A protein surface that mixes acidic, basic and hydrophobic side chains poses an awkward problem: a binder must cover the nonpolar parts without stranding charges away from water or a partner. Our site, a largely helical face of tyrosine–tRNA ligase from Bacillaceae, is such a surface, and the binder is a 117-residue nanobody.

Target sequence: MGRHFQEKFGKEKQVAMLMPLLEGLDGVEKMSKSKKNYIGIDESPQEMYGKAMSIPDELMNKYFELITDFSPEQVAKLKADLDSGELHPRDAKMLLGKTIVRMYHGTEAAEKAEQQFISVFQKGTMPDEIPVVEWKGNLEVPILDFLVDLKLLGSKSEARRMIENNGVKINGEKVEDTRLRVPITEGLVVQVGKRKFVKIKM

Starting nanobody: QVQLQESGGGLVQPGGSLRLSCAASGFTFRSYLMRWYRQAPGEEREFVAFINASGSRTNYADSVKGRFTISRDNGKNTLYLQMNSLKPEDTAVYFCVAIDDYLNRSWGQGTQVTVSS

The predicted pose of the binder on its target:
Amino acid sequence: MGRHFQEKFGKEKQVAMLMPLLEGLDGVEKMSKSKKNYIGIDESPQEMYGKAMSIPDELMNKYFELITDFSPEQVAKLKADLDSGELHPRDAKMLLGKTIVRMYHGTEAAEKAEQQFISVFQKGTMPDEIPVVEWKGNLEVPILDFLVDLKLLGSKSEARRMIENNGVKINGEKVEDTRLRVPITEGLVVQVGKRKFVKIKM
Amino acid sequence: QVQLQESGGGLVQPGGSLRLSCAASGFTFRSYLMRWYRQAPGEEREFVAFINASGSRTNYADSVKGRFTISRDNGKNTLYLQMNSLKPEDTAVYFCVAIDDYLNRSWGQGTQVTVSS
């Protein structure tokens, strides 16, 4: 039954490619695939959400207008709420990310992506940009080796102490077991302390 | 279907306190932005307070800053407004408002707050 299921939904894979053209609306550099400044519909829910959070605040109304299913009245209400301070720009950007993910991956994926973002990037502690580290090692590694190999901590002893002091998170979840073996995946986010973050690129 | 039921209103003297509650059902409360509005007789509805879905961010109208505190309990699907140092000009019907991911507003029935000597 599942193996003969049609995997291609053609039209849906092409819809979000309109997003790379938003640059021309304000004279800023055009979004393009080669510059990684676009949001693609074939990207993971987490990547789509994270890219939405990087959109400049002044472009947010245009993104809602052009790439979401918001009506003109809803976009106008968004703008009014932002201008009055009833809606904080960060909350509006989170709404944009959730909306984009919902449109292309569904409601459950959108809520999961938002929960993962919130759990990893608590208020006031997340940097605007997270350093990306290319990972070419094993696809499953002990947590202590992983933290040292990433150069987030200087030794396994230091890593053990940091975990024991609740100072290490993987994708926003606290690491409690110093013997944890971490499955390494694209986009994995590692946090040490309040301010050290890295995102894994494979 | 979104259902919002306010409670906790009443008559109170100037300087007194009230705590309003809004019980929510029929939707995923933890995903919704929430607000309090109020409306005095013959006047337009006025923004009072805002709280985001997680409860980590709030905002207030200038007229109530320092006196009112909005909060939410996502485990109990309940929104709160703690009102301290109440003044006669706070007299109004207070509305709980739920805002979905498309900024559609669902309004409660309102609860009367009267501040009078």
């Amino acid at each position: 039954m599942g193996r003969h299921f049609q995997e291609k939904f053609g039209k849906e894979k092409q819809v979000a490619m309109l997003m790379p053209l938003l640059e021309g609306l304000d004279g800023v550099e055009k979004m393009s695939k080669s510059k990684k400044n676009y949001i693609g519909i074939d990207e993971s829910p987490q990547e789509m959400y994270g890219k939405a959070m990087s959109i400049p605040d002044e472009l947010m109304n245009k993104y809602f207008e052009l790439i979401t299913d918001f009506s003109p009245e809803q976009v106008a209400k968004l703008k009014a709420d932002l201008d009055s301070g009833e809606l904080h720009p960060r909350d509006a950007k989170m709404l944009l990310g959730k909306t984009i993910v919902r449109m292309y991956h569904g409601t459950e994926a959108a809520e999961k992506a938002e929960q993962q973002f919130i759990s990893v990037f608590q208020k006031g502690t997340m940097p605007d940009e997270i350093p990306v580290v290319e990972w070419k090692g094993n696809l499953e590694v002990p947590i202590l080796d992983f933290l040292v190999d990433l150069k987030l901590l200087g030794s396994k002893s230091e890593a053990r102490r940091m975990i024991e002091n609740n100072g290490v998170k993987i994708n926003g979840e606290k690491v409690e077991d110093t013997r944890l073996r971490v499955p390494i995946t694209e986009g994995l986010v590692v946090q040490v302390g309040k301010r050290k973050f890295v995102k894994i690129k494979m | 279907q979104v259902q919002l039921q306010e409670s906790g209103g009443g008559l109170v003297q100037p300087g007194g306190s009230l705590r309003l509650s809004c019980a929510a059902s029929g939707f995923t409360f933890r995903s919704y932005l929430m607000r309090w509005y109020r409306q005095a007789p013959g006047e337009e509805r006025e923004f009072v307070a805002f709280i985001n879905a997680s409860g980590s961010r709030t905002n207030y109208a200038d007229s109530v800053k320092g006196r009112f505190t909005i909060s939410r309990d996502n485990g109990k699907n309940t929104l709160y407004l703690q009102m301290n140092s109440l003044k006669p000009e706070d007299t109004a019907v207070y509305f709980c408002v739920a805002i979905d991911d498309y900024l559609n507003r669902s309004w409660g029935q309102g609860t009367q707050v009267t501040v009078s000597s």

Residues are numbered sequentially along each chain, not by an antibody scheme. All structures and binding effects here are computed, and only experiment could confirm them. Each mutant is built from the running best, initially the starting nanobody, and compared with it.

N52Y/N104W is predicted to weaken binding to the target greatly. In the starting binder, Asn52 of CDR2 hydrogen-bonds to target Asp91, and Asn104 of CDR3 to target Gln74. Bulky aromatic rings may not fit where these small amides sit, but the mutant has no reliable modelled structure to show this.

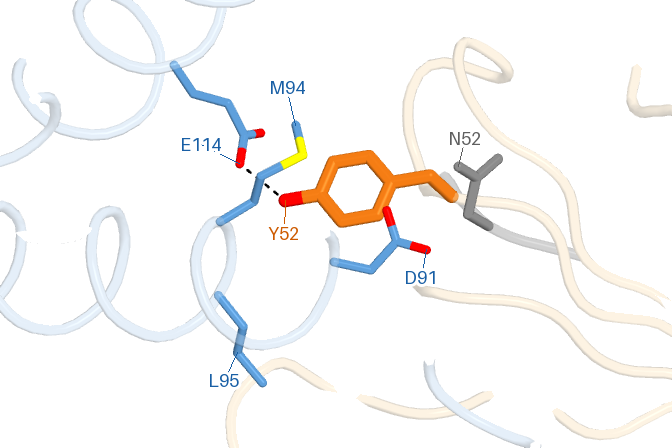
N52Y near target Asp91, Met94 and Leu95, with the old side chain gray, the new one orange and target residues blue. Only one of the repeated predictions is pictured each time, with dashes for its possible hydrogen bonds; the text follows the consensus of the predictions, so the two can differ.

R30G/R57K, applied to this binder, yields a much looser predicted complex. Binder Arg30 forms a salt bridge with target Glu111, while binder Arg57 pairs with target Asp91 and lies against His88 and Arg90. Glycine removes a charge, and lysine keeps one but lacks arginine's flat guanidinium group. Either could matter, and the mutant's placement is uncertain.

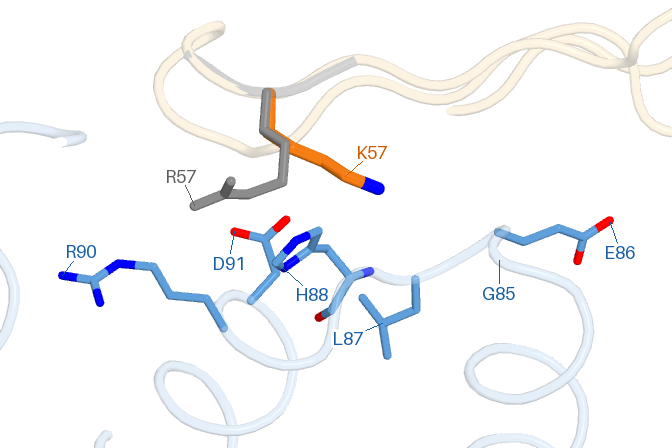
R57K, overlaid on the earlier design's pose, near target His88, Arg90 and Asp91.

If the binder undergoes R30F/R57Y, its complex with the target is expected to form far less readily. Aromatic rings offer packing surface but no positive charge for target Glu111 or Asp91. Lost ion pairing is a plausible cause, although no dependable binding geometry emerges.

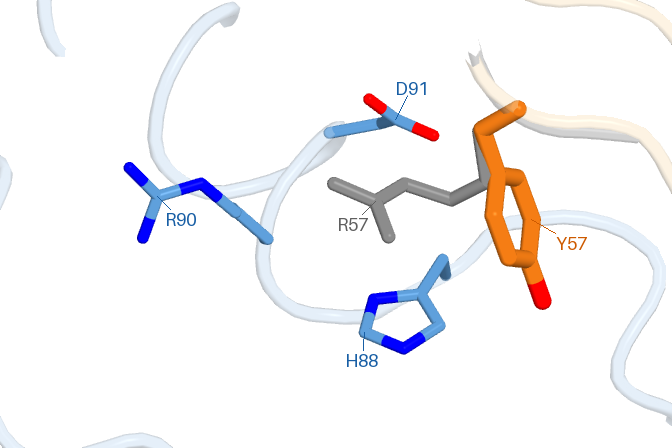
R57Y, overlaid on the earlier design's pose, beside target His88, Arg90 and Asp91.

Introducing L33Y/R105K into the binder raises its predicted affinity. Binder Leu33 only grazes target Leu87, whereas the tyrosine brushes Asp91, Met94 and Leu95. Binder Arg105 pairs with target Asp81 but also presses against the positive Lys77; the lysine avoids that neighbor and keeps light contact with Asp81.

Elsewhere, binder Tyr37 gains packing with target Glu86, and binder Asn104 a hydrogen bond to target Lys77, while the binder's Arg35, Asn52 and Arg57 give up some contacts. Relief of charge repulsion may contribute, but neither mutation can be credited alone. Both are carried forward in the new running best.

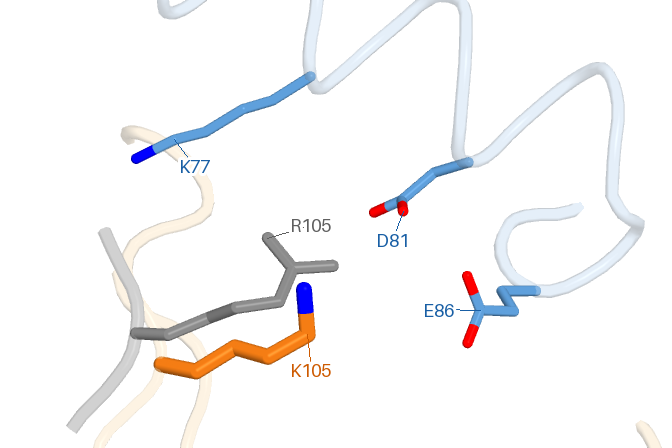
R105K beside target Lys77, Asp81 and Glu86.

In simulations of the complex, the S31R/I99V mutant is predicted to bind more favorably than the running best. Binder Ser31 hydrogen-bonds to target Glu111; arginine makes this a salt bridge and also rests against target Thr107. Binder position 99 has no lasting target contact as either isoleucine or valine. The contacts point to Arg31, though an indirect effect of the valine remains possible. Both mutations join the running best.

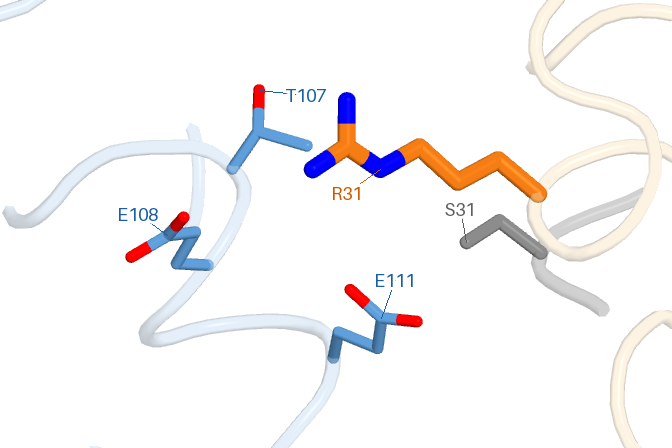
S31R beside target Thr107, Glu108 and Glu111.

Against the target, the R57E/N104D mutant is predicted to perform far worse than the running best. The binder's new Glu57 and Asp104 form salt bridges with target Arg90 and Lys77, respectively. However, Glu57 also sits near target Asp91, the arginine's former partner. Turning that attraction into repulsion may outweigh the gains: a charge has to suit all its neighbors.

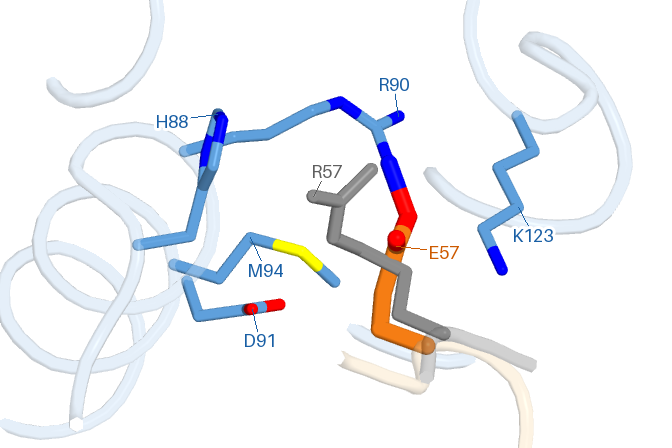
R57E among target Arg90, Asp91 and Met94.

F50Y/S56N leaves predicted binding about unchanged. Binder Phe50 packs against target Leu87 and Asp91; tyrosine keeps these contacts, reaches Glu86 and His88, and hydrogen-bonds to Asp91. Meanwhile, binder position 56 loses touch with target Ile118, and binder Arg30 loses its salt bridge. Gains and losses may cancel, and the running best stays as it is.

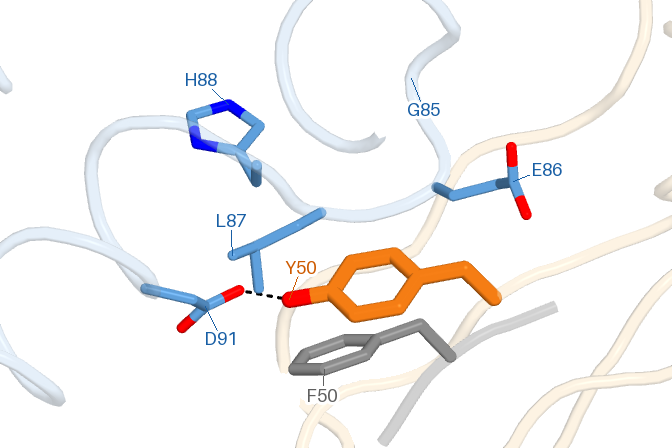
F50Y near target Glu86, Leu87, His88 and Asp91.

R57N/Y102E, applied to the running best, is predicted to yield a much looser binder. Binder Asn57 hydrogen-bonds to target His88 and Asp91 but cannot replace the ion pair. Binder Tyr102 lies against target Asp69, Phe70, Gln74 and Arg102, whereas glutamate makes only a backbone hydrogen bond to Gln74. Binder Asp101 also loses its salt bridge to target Arg102, so the cost is probably spread out.

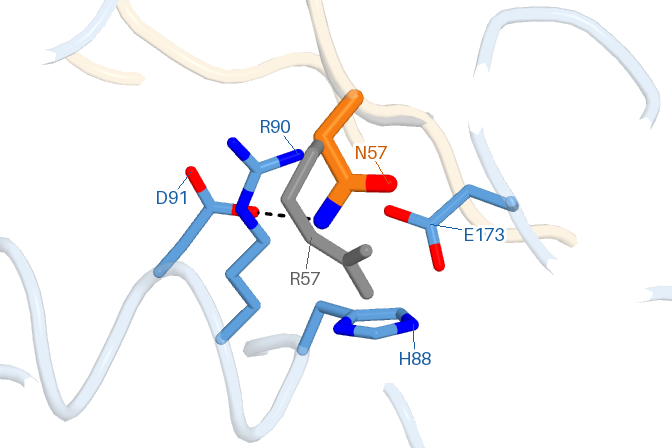
R57N near target His88, Arg90 and Asp91, with the old binder overlaid on the new pose.

If the binder undergoes Y33P/D101E, the complex is predicted to form much less readily. In the running best, Tyr33 rests on target Leu95 and Lys98, and binder Asp101 pairs with target Lys98 and Arg102. Proline may distort CDR1, and the longer glutamate may misplace its charge. Without a trustworthy structure, both ideas remain conjecture.

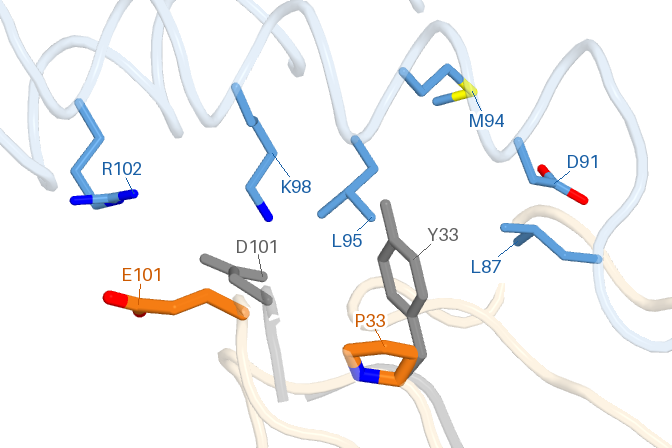
Y33P and D101E near target Leu95, Lys98 and Arg102.

Introducing R31E/R35S sharply lowers the binder's computed affinity. Its Arg31 and Arg35 form salt bridges with target Glu111 and Asp81, respectively. The mutant cannot be placed with confidence, but reversing one charge and deleting the other probably spoils the match to these acids.

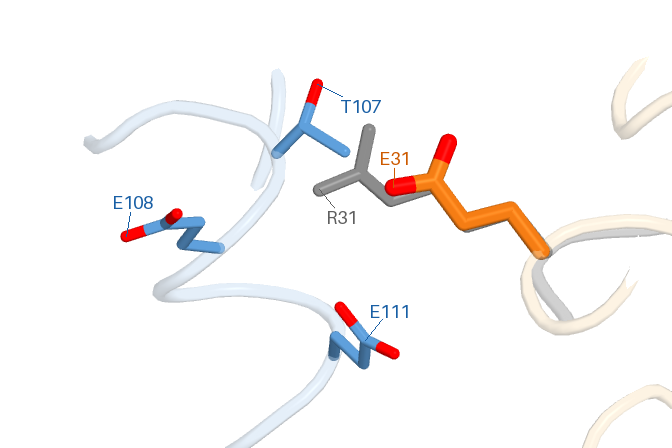
R31E, overlaid on the earlier design's pose, near target Thr107, Glu108 and Glu111.

In simulations, the R57K/L103N mutant is predicted to bind far less favorably than the running best. Binder Leu103 nestles against target Lys77, Leu78 and Leu95, a largely nonpolar setting that should suit an amide poorly. Lysine again replaces the binder arginine that pairs with target Asp91. No clear pose emerges, and the two effects cannot be separated.

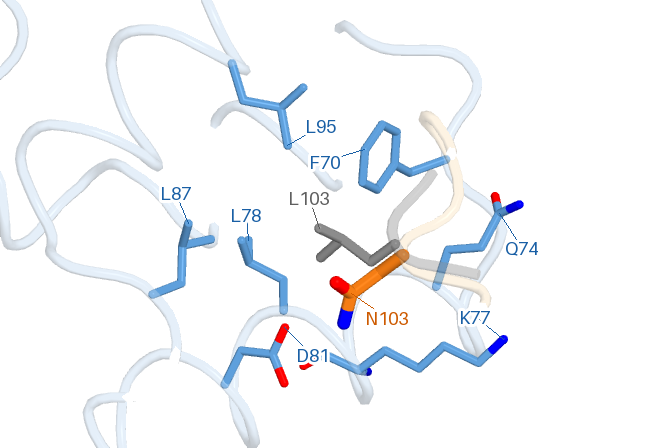
L103N, overlaid on the earlier design's pose, among target Lys77, Leu78 and Leu95.

Against the target, the Y33W/R57Y mutant is expected to perform much worse than the running best. Binder Trp33 keeps contact with target Leu95 but not Lys98. Binder Tyr57 packs against target Arg90, Met94 and Ile118, yet offers Asp91 a hydrogen bond in place of a salt bridge. Binder Arg35 also loses its pairing with target Asp81, and a new one between binder Lys105 and target Glu86 apparently fails to compensate.

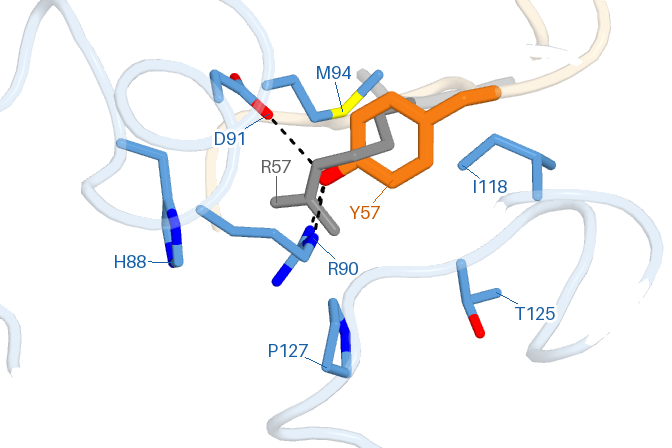
R57Y among target Arg90, Asp91, Met94 and Ile118.

F50L/L103S greatly weakens modelled binding to the target. The binder loses the ring that covers target Leu87 and the leucine that meets target Leu78 and Leu95. Reduced hydrophobic burial is a reasonable inference, though the mutant's own contacts cannot be established.

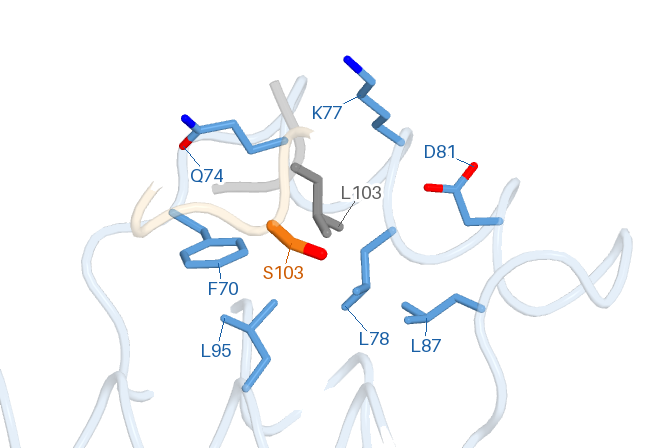
L103S near target Phe70, Leu78, Leu87 and Leu95.

R57I/Y102F yields what is predicted to be a far looser binder. Its Ile57 touches target Met94, Ile118 and Gln122 but abandons Asp91. Its Phe102 keeps most of the ring packing but, lacking a hydroxyl, loses the hydrogen bonds to target Asp69 and Arg102. Binder Asp101 no longer pairs with that arginine either. Packing alone seems a poor substitute for these polar contacts.

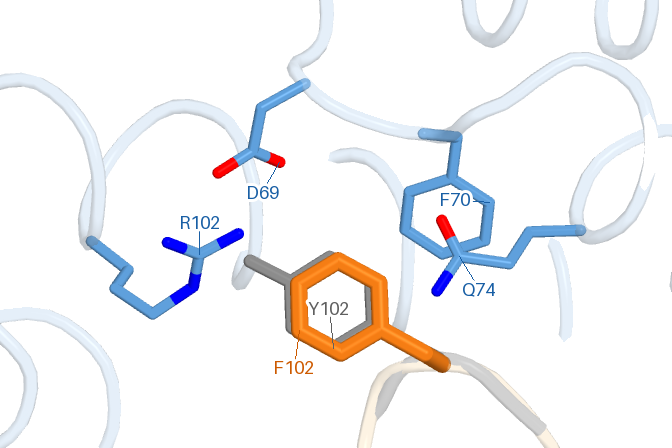
Y102F beside target Asp69, Phe70, Gln74 and Arg102.

With R31H/K105H, the complex is expected to form much less readily. Binder His31 keeps a hydrogen bond to target Glu111 in place of the salt bridge. Binder Lys105 pairs with target Asp81 in the running best, but histidine hardly reaches it. Histidine is shorter and mostly uncharged at neutral pH, which could explain both losses.

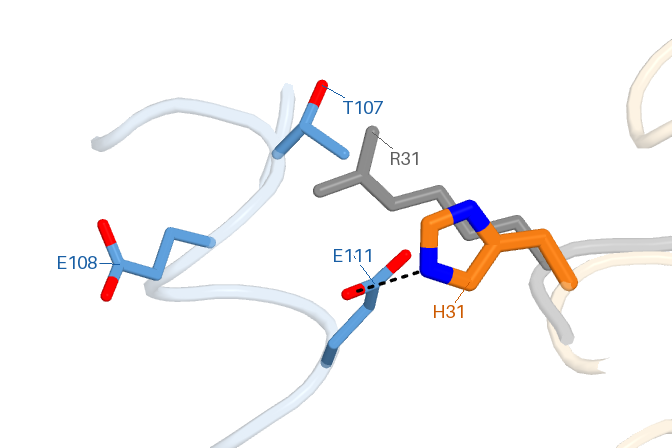
R31H beside target Thr107, Glu108 and Glu111.

Introducing R35T/R57L into the binder lowers its predicted affinity by a wide margin. Neutral side chains replace the arginines that pair with target Asp81 and Asp91. The model settles on no convincing arrangement, plausibly because these acids lose their partners.

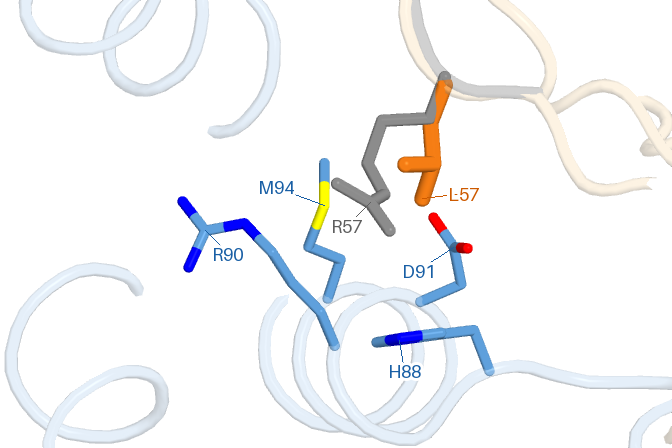
R57L, overlaid on the earlier design's pose, near target Arg90, Asp91 and Met94.

The best design overall is therefore S31R/L33Y/I99V/R105K. It is predicted to bind far better than the starting nanobody, with moderate confidence in the modelled interface.

Final sequence: QVQLQESGGGLVQPGGSLRLSCAASGFTFRRYYMRWYRQAPGEEREFVAFINASGSRTNYADSVKGRFTISRDNGKNTLYLQMNSLKPEDTAVYFCVAVDDYLNKSWGQGTQVTVSS

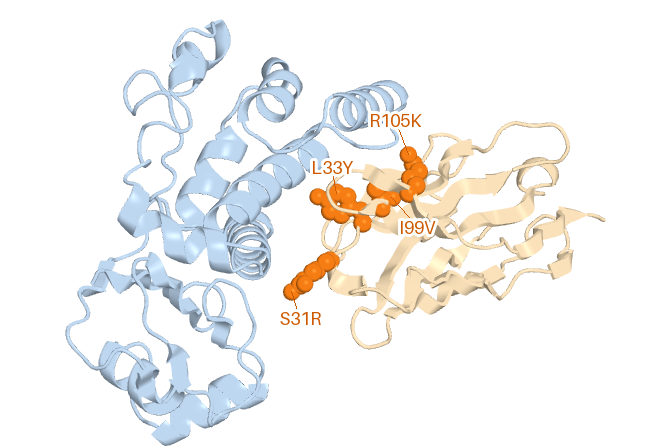
The whole final complex, with the target pale blue, the binder pale orange and side chains that differ from the start as orange spheres.

For this target, the predictions favor charges matched to their local surroundings. The binder presents Arg30 and Arg31 to target Glu111, Arg35 and Lys105 to target Asp81, and Arg57 to target Asp91, while its acidic Asp101 meets target Lys98 and Arg102. Every mutant that replaces binder Arg57 fares much worse, even with lysine, although each also carries a second mutation.

Among these charges, the predictions favor hydrophobic and aromatic cover: binder Leu103 against target Leu78 and Leu95, binder Tyr33 against target Leu95 and Lys98, and phenylalanine or tyrosine at binder position 50 over target Leu87. At binder position 102 they favor tyrosine, whose ring packs while its hydroxyl forms hydrogen bonds.

They disfavor designs that neutralize or reverse the binder's positive charges, put a small polar residue at its position 103, or crowd its positions 52 and 104 with large rings. Because the mutations come in pairs, these preferences are inferences, but together they suggest keeping the salt bridges and the nonpolar contacts alike, without trading one for the other.